# Nanobody substitutions against a DUF7351 protein

The target is a DUF7351 domain-containing protein from unclassified Halobacteriales, and the sequence may cover just one of its domains. The site of interest consists mostly of strands and loops, mixing charged and hydrophobic side chains.

Target sequence: MTRGPKTLDATCSICDTELSARYEDAIVSVSCENGHDYPRDFLPPKAVTGRTLEEAISIQKRRTLHDCELVRTGVCPACFDDVERRHTVLDVSQASHVLVATCEGCGRVSGAPLGMFLLREPPVVAFYHDHGVDVTETPLWELELVIAEPTVCSEDPLRLSLSIQRDGERLTLVVNTHARLLDSERACVTN

Starting nanobody: QVQLVESGGGLVQPGGRLRLSCAASGFIFGLYTMQWYRQSPGTERELVAAINASGDSTDYGDSVKGRFTISRDNAKTTVYLEMNSLKPEDTATYYCSAGFITLTYWGRGTQVTVSS

Predicted complex (target, then binder):
């Protein structure tokens, strides 16, 4: 089954070119002309049948967020067996800090940037809400936290800071290496 | 430095076989869904095959189902495309792609030409 491509009313947060959506061979993808993709996993045809591409993208996003919650608790999203979790830094320019889960049962390897695990945290939900954004209904490419690059704020134990900014206000989050929120602060951007 | 290097392309007769390989480095291979895309001049890129991170779920473009097989070897950080019963319509540049959340990497491509 193939649907699209369809140009979205949105631009890539990495390169500012237009985004397009596509469903092909059990994959929903959103990408720009420079090959930056937004959410990826298999989505069976029944999840797409009788729905728009936008609805299919929303389903994939919700599945991804639920999988992140299972991974945070040490559970495989595919088979519900135990997973080994570790923090890893990728050799990439953005979203380089990831939490990786390896399932001992089915062998599935899954993971996400630290910001993905924080989207449902109350301070994050409240910040986006106060700036007119419903995290549950907003596409991942419109949520800056998804690709936020952490900075190191302490090293023993390792603590990381992520920041996002909307409408002249900044939210700063401090997390450990398992994406556990330790502190949050909101501040007006002064200039 | 992320690299995806395709090999195994070439010229082949209709009905022939080829095996493409894509060697990956510079990222944690086991996190990534891997894909093969193809593109002929004047067309958009077309998804040919995809395989999830663990290698236990695969999917294929309708035009290649039953003829092509994707596989991966996570220990060798390599993805493969076995291409059987090749047709002139399969002539294209074949690209390896790796995807993780909002990050996508592409290889430089390898040419496959099917002609009598």
């Amino acid at each position: 089954m193939t649907r699209g491509p369809k140009t979205l009313d949105a631009t890539c947060s990495i390169c500012d070119t237009e985004l397009s959506a596509r469903y092909e061979d059990a994959i929903v993808s959103v990408s720009c002309e420079n090959g930056h993709d937004y959410p990826r996993d298999f989505l069976p045809p029944k999840a797409v049948t009788g729905r728009t591409l936008e609805e299919a993208i929303s389903i994939q996003k919700r599945r991804t967020l639920h999988d992140c919650e299972l991974v945070r608790t040490g559970v495989c999203p595919a088979c519900f067996d135990d997973v080994e979790r570790r923090h890893t830094v990728l050799d990439v320019s953005q979203a380089s800090h990831v939490l990786v889960a390896t399932c001992e049962g089915c062998g599935r390897v899954s993971g996400a940037p630290l910001g993905m695990f924080l989207l449902r945290e109350p301070p994050v939900v409240a910040f986006y809400h106060d700036h007119g954004v419903d995290v549950t209904e907003t596409p991942l490419w419109e949520l800056e936290l998804v690709i936020a690059e952490p900075t190191v704020c302490s090293e023993d134990p390792l603590r990381l800071s992520l920041s996002i900014q909307r409408d002249g206000e900044r939210l700063t989050l401090v997390v450990n290496t398992h994406a556990r929120l330790l502190d949050s602060e909101r501040a007006c951007v002064t200039n | 430095q992320v690299q995806l290097v395709e090999s195994g392309g070439g010229l082949v007769q209709p009905g022939g076989r080829l095996r493409l390989s894509c060697a990956a480095s510079g990222f944690i291979f086991g996190l990534y869904t891997m894909q093969w895309y193809r593109q002929s001049p004047g067309t958009e890129r077309e998804l040919v095959a995809a395989i999830n991170a663990s290698g236990d779920s695969t999917d294929y473009g309708d035009s290649v189902k039953g003829r092509f097989t994707i596989s991966r070897d996570n220990a060798k950080t390599t993805v493969y495309l076995e291409m059987n019963s090749l047709k002139p319509e399969d002539t294209a540049t074949y690209y390896c792609s790796a995807g993780f959340i909002t990050l996508t990497y592409w290889g430089r491509g390898t040419q496959v030409t099917v002609s009598s």

All structures and binding verdicts here are computed from modelled interfaces, not measured. Numbering is sequential along each chain rather than following an antibody scheme, and substitutions are always in the binder.

## Round 1: Leu31Met/Phe100Pro

The starting design has no confident pose, so neither Leu31 in CDR1 nor Phe100 in CDR3 has assignable contacts. Checked in silico, the pair looks like a downgrade. The variant also lacks a reliable pose, leaving no contacts to explain why, and the start remains the running best.

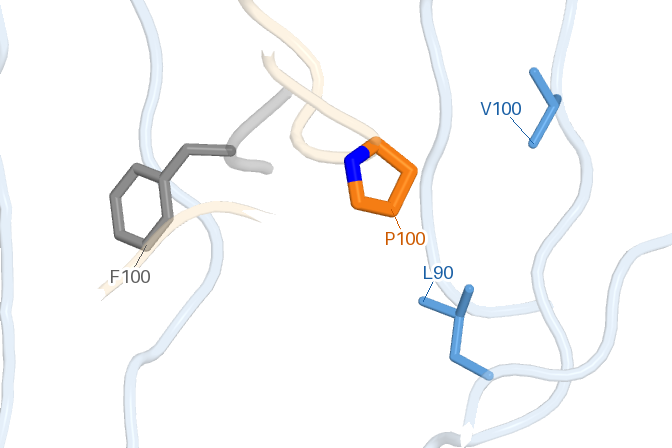
Phe100Pro near target Leu90 and Val100, old binder laid onto the new pose, with the old side chain gray, the new orange and target residues blue. Dashes in these pictures mark polar contacts in a single prediction; a bond that most other predictions lack is treated as absent in the text.

## Round 2: Ile101Ser/Thr102Arg

These CDR3 neighbors likewise have no known partners. Against the running best, the variant is predicted to bind tighter, and both substitutions carry forward.

A confident pose emerges. Ser101 grazes target Pro39 and Arg40, while Arg102 packs against target Asp37 and hydrogen-bonds to its backbone. Polar side chains may suit this charged stretch, though neither substitution can be credited alone.

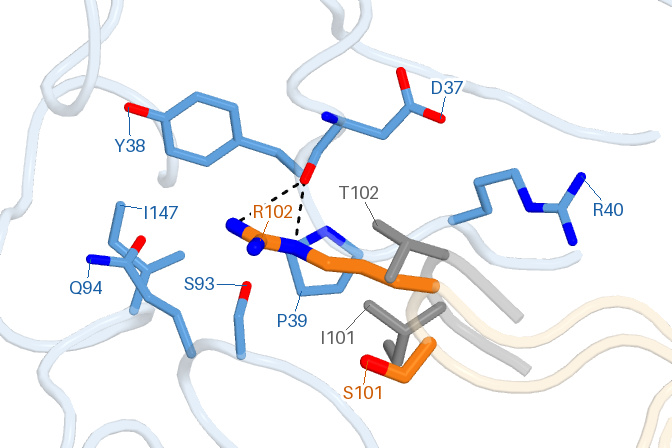
Ile101Ser/Thr102Arg near target Asp37, Pro39 and Arg40, old binder laid onto the new pose.

## Round 3: Gly30Lys/Phe100Leu

Gly30 in CDR1 brushes target Val109, and Phe100 rests on target Leu90 and Val98. Predicted binding seems far weaker than for the running best, which stays. The pose becomes uncertain, perhaps because lysine crowds CDR1 or leucine covers less hydrophobic surface.

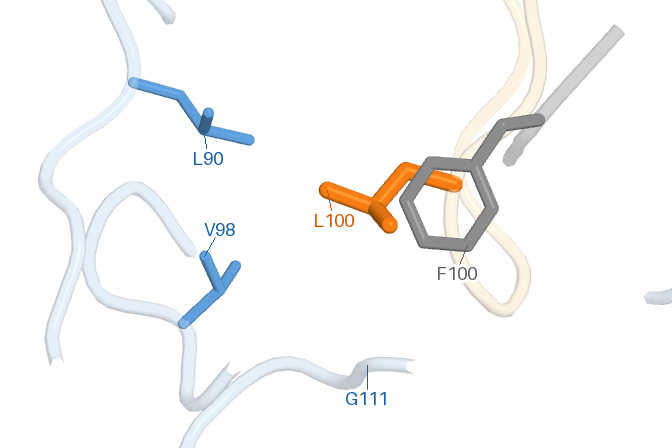
Phe100Leu beside target Leu90, Val98 and Gly111.

## Round 4: Gly30Ser/Ser54Leu

Gly30 lies at the edge of target Val109, and Ser54 in CDR2 packs against target Arg108. According to the prediction, this variant binds much worse, and it is dropped.

No dependable pose remains. Both variants replacing Gly30 fare badly, hinting that its small size or flexibility matters, but leucine could also fit poorly beside the arginine.

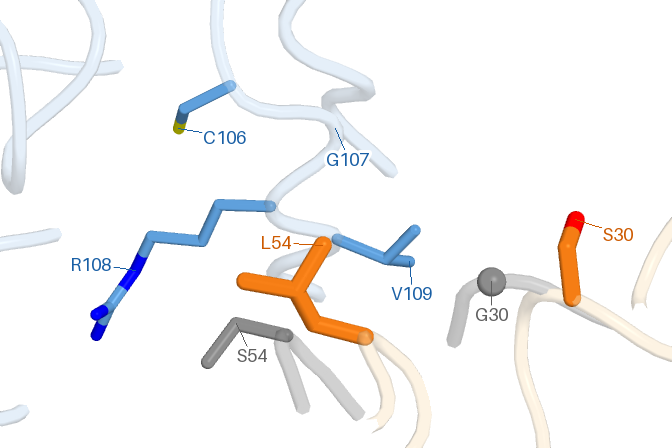
Gly30Ser/Ser54Leu near target Arg108 and Val109.

## Round 5: Asp56Trp/Leu103Met

Asp56 in CDR2 just reaches target Arg108, while Leu103 in CDR3 sits against target Leu90 and Val92. For modelled binding, the pair is very harmful and is set aside. The binder can no longer be placed confidently. Tryptophan removes a negative charge near the arginine and methionine reshapes a hydrophobic contact, so either could be responsible.

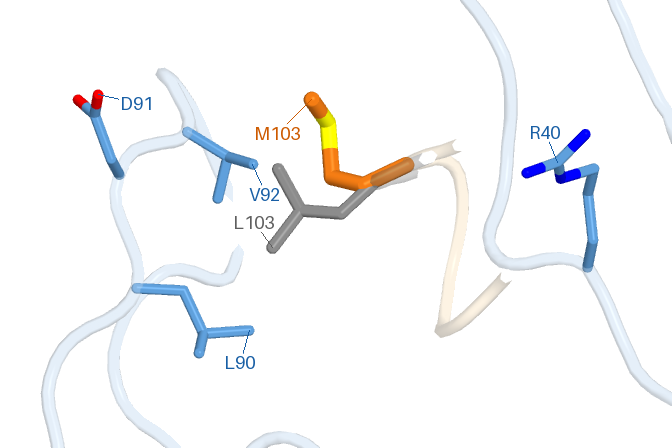
Leu103Met near target Leu90 and Val92, with the variant laid onto the earlier pose.

## Round 6: Ile51Trp

Ile51 in CDR2 makes only glancing contact with target Phe42. In silico, this looks like a large downgrade, so isoleucine stays, and the variant has no trustworthy pose. This position usually faces the nanobody's core, where tryptophan's bulk could distort CDR2.

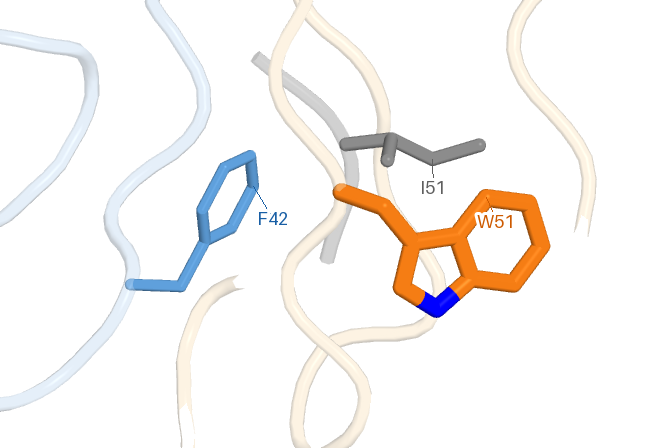
Ile51Trp near target Phe42.

## Round 7: Asn52Asp/Arg102Thr

Asn52 in CDR2 packs on target Phe42, and Arg102 holds target Asp37 through packing and a backbone hydrogen bond. The variant is predicted to bind tighter and becomes the running best.

Asp52 keeps the Phe42 contact, and the restored Thr102 packs on Asp37 without that hydrogen bond. Elsewhere, binder Asp56 gains a salt bridge to target Arg108, which may explain the improvement. Arg102 is evidently dispensable for the pose.

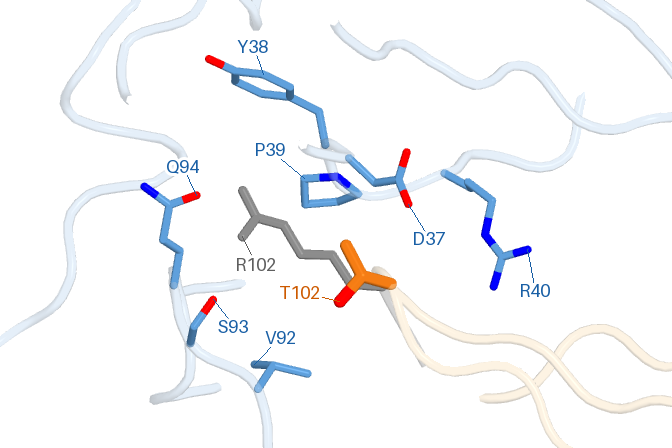
Arg102Thr beside target Asp37, Pro39 and Arg40.

## Round 8: Ile28Pro/Thr104Ser

Ile28 in CDR1 skims target Arg86, Thr88, Val100 and Val109, and Thr104 in CDR3 hydrogen-bonds to target Arg40. Expected binding strength is far below that of the running best, which stands. The pose is unresolved. Serine retains a hydroxyl, so proline's backbone constraint is a plausible cause, although threonine's methyl group may matter too.

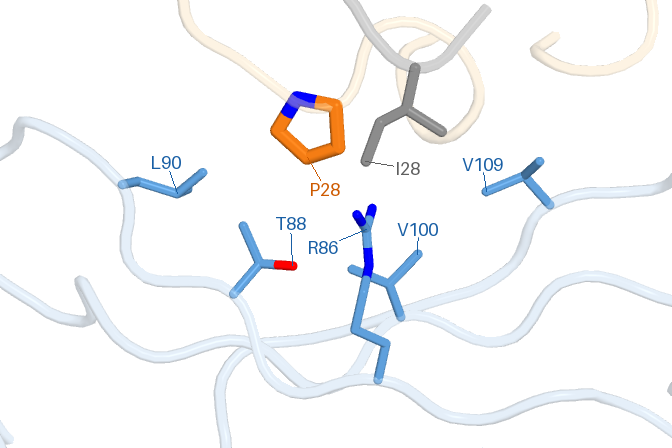
Ile28Pro near target Arg86, Thr88, Val100 and Val109.

## Round 9: Leu31Glu/Phe100Asp

Leu31 lies against target Val100, Val109 and Ser110, and binder Phe100 against target Leu90. The prediction has this variant binding far worse, and it is discarded. No firm pose is found, probably because burying carboxylates against hydrophobic residues strips their water without supplying charged partners.

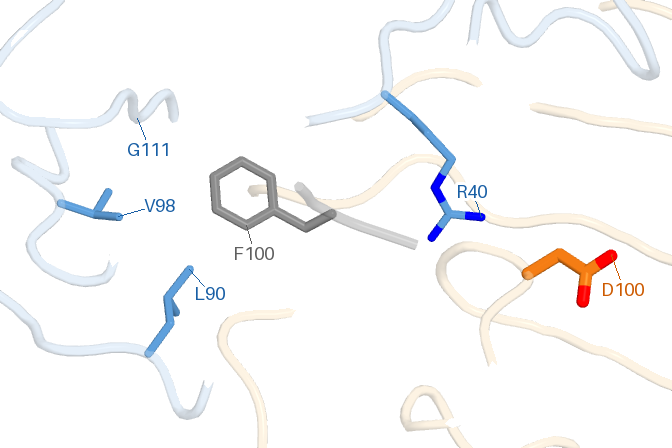
Phe100Asp near target Leu90 and Val98, with the variant laid onto the earlier pose.

## Round 10: Leu31Phe/Ile51Tyr

Leu31 covers target Val100, Val109 and Ser110, while Ile51 hardly meets target Phe42. The pair is very damaging to predicted binding and is not kept. The pose is again unreliable. As in round 6, a large aromatic at position 51 could be enough, so little is learned about Phe31.

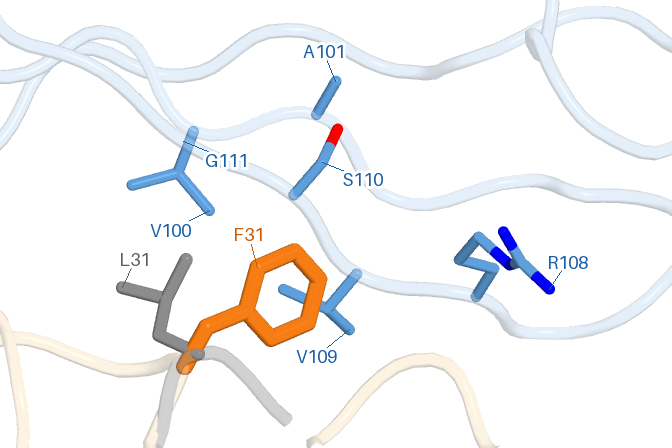
Leu31Phe near target Val100, Val109 and Ser110, with the variant laid onto the earlier pose.

## Round 11: Ser101Asp

Ser101 makes two hydrogen bonds with target Arg40, one of them backbone to backbone. Checked computationally, aspartate looks like a downgrade, and serine stays.

Asp101 keeps the backbone pairing and packs on target Pro39, but loses the second bond and forms no salt bridge. Local geometry seems to matter more here than a charge opposite to the arginine's.

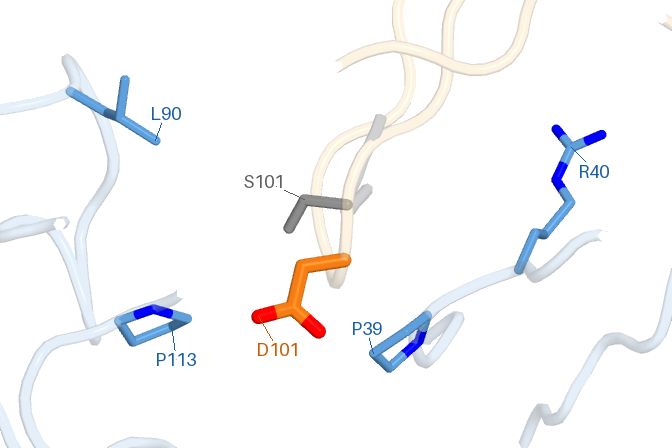
Ser101Asp beside target Pro39 and Arg40.

## Round 12: Thr104Met

Thr104 hydrogen-bonds to target Arg40. Compared with the running best, the variant is modelled as binding much more weakly, so threonine remains. Confidence in the pose is lost. Methionine is longer and has no hydroxyl, suggesting that this position needs a polar partner for the arginine.

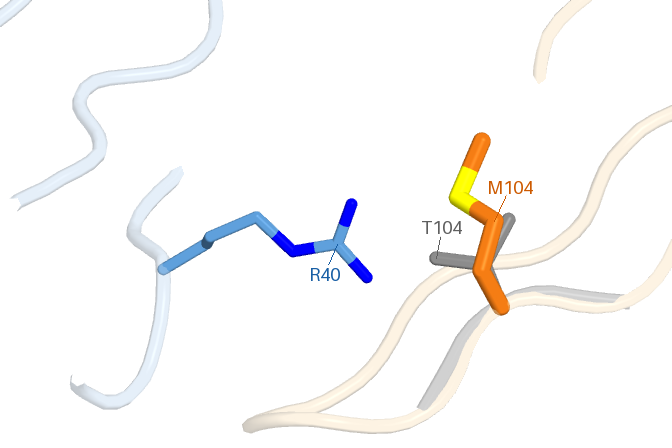
Thr104Met near target Arg40, with the variant laid onto the earlier pose.

## Round 13: Ala50Met/Thr102Met

Ala50 in CDR2 lightly touches target Asp25, Ala26 and Phe42, and Thr102 packs on target Asp37. Predicted binding strength seems far lower, and the running best holds. There is no credible pose. Since position 102 has accommodated a long arginine, crowding at position 50 is the likelier, though untested, explanation.

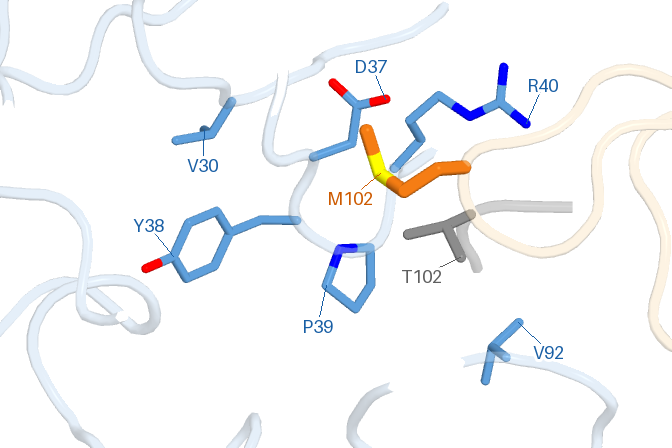
Thr102Met near target Asp37, Pro39 and Arg40, with the variant laid onto the earlier pose.

## Round 14: Ser101His/Thr102Arg

Ser101 hydrogen-bonds twice to target Arg40, and Thr102 rests on target Asp37. According to the prediction, the variant binds about as well as the running best, which is retained.

His101 trades those bonds for packing on target Pro39, Ala112 and Pro113. Arg102 keeps Asp37, adds target Ile147 and forms a salt bridge with target Glu149. Binder Ile28, Leu31 and Phe100 gain packing, but Thr33 loses target Phe42, and Leu103 loses target Val92 and its bond to Arg40. Gains and losses apparently cancel.

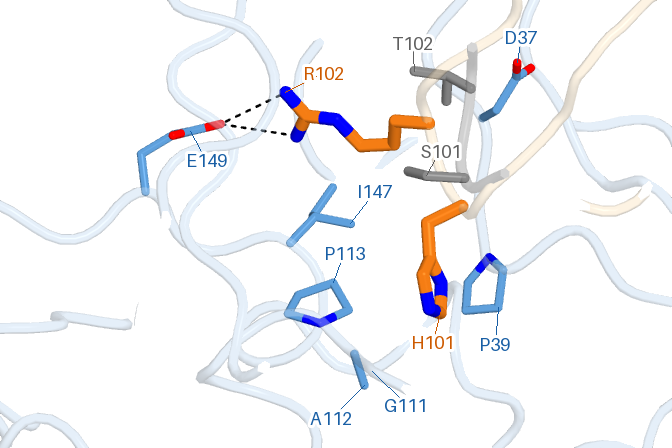
Ser101His/Thr102Arg near target Asp37, Pro39, Pro113 and Glu149.

## Round 15: Thr33Ile

Thr33 in CDR1 packs against target Phe42. The substitution benefits predicted binding and carries forward. Ile33 keeps Phe42 and also reaches target Ile27. Isoleucine preserves threonine's branched shape while replacing its hydroxyl with hydrocarbon, which likely suits these two nonpolar partners.

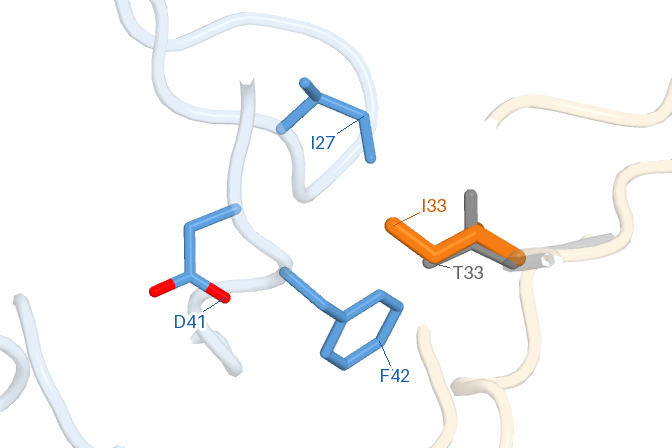
Thr33Ile beside target Ile27, Asp41 and Phe42.

## Round 16: Phe100Leu/Thr104His

Phe100 spans target Leu90 and Val98, and Thr104 hydrogen-bonds to target Arg40. In silico, the pair looks like a downgrade and is left behind.

His104 keeps the hydrogen bond, but Leu100 reaches only Leu90, and binder Leu103 loses that residue. Binder Ile28 and Ile33 pick up target Thr88 and Asp41, respectively. Thinner hydrophobic packing under CDR3 may outweigh these additions.

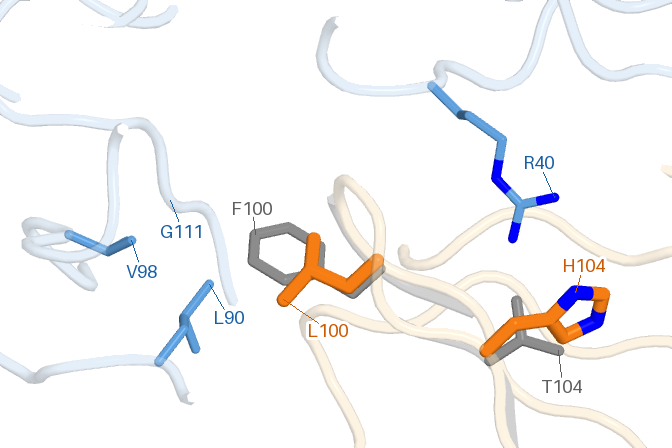
Phe100Leu/Thr104His near target Arg40, Leu90 and Val98.

## Round 17: Ser54Gly/Gly99Leu

Ser54 packs against target Arg108, while Gly99 in CDR3 only grazes target Arg40. The variant is predicted to bind tighter than the running best and replaces it.

Gly54 has little contact with Arg108, whereas Leu99 packs on target Ile27 and Arg40. Leucine plausibly fills space that glycine left empty, although the substitutions are not tested separately.

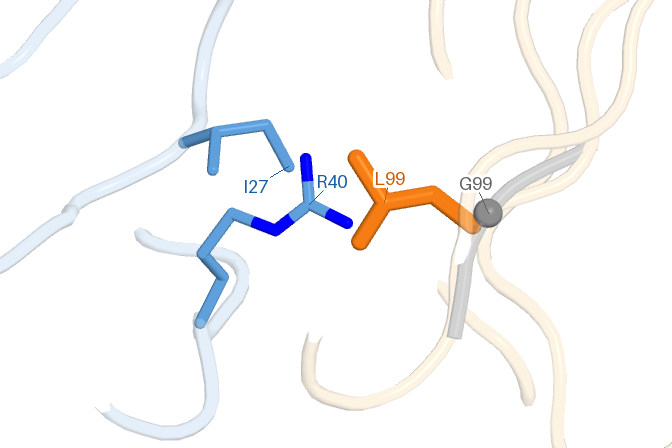
Gly99Leu beside target Ile27 and Arg40.

## What this target wants

The round 17 design is the overall best, with a confident interface and far stronger predicted binding than the start. It carries Thr33Ile/Asn52Asp/Ser54Gly/Gly99Leu/Ile101Ser.

Final nanobody: QVQLVESGGGLVQPGGRLRLSCAASGFIFGLYIMQWYRQSPGTERELVAAIDAGGDSTDYGDSVKGRFTISRDNAKTTVYLEMNSLKPEDTATYYCSALFSTLTYWGRGTQVTVSS

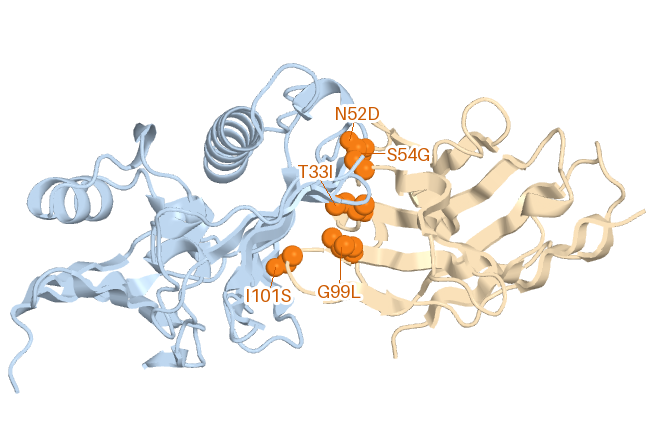
The final complex, target pale blue and binder pale orange, with side chains that differ from the start as orange spheres.

The predictions favor a CDR3 anchored on target Arg40 through the backbone of binder residues 101 to 103 and a hydrogen bond from Thr104. Serine suits position 101 better than aspartate, and position 102 accepts threonine or arginine.

Around this polar center, they favor hydrophobic binder side chains: Ile33 and Leu99 on target Ile27, Ile33 also on Phe42, Phe100 and Leu103 on target Leu90, and Ile28 and Leu31 on target Val100. At the margins, binder Asp56 pairs with target Arg108, while Gln35 and framework Tyr37, both untested, hydrogen-bond to target Asp25.

The clearest things to avoid are a large aromatic at binder position 51 and methionine at 104. Replacing Gly30, enlarging Ala50, shrinking Phe100 or putting charge on the hydrophobic contacts also looks unfavorable, though that evidence comes only from paired substitutions.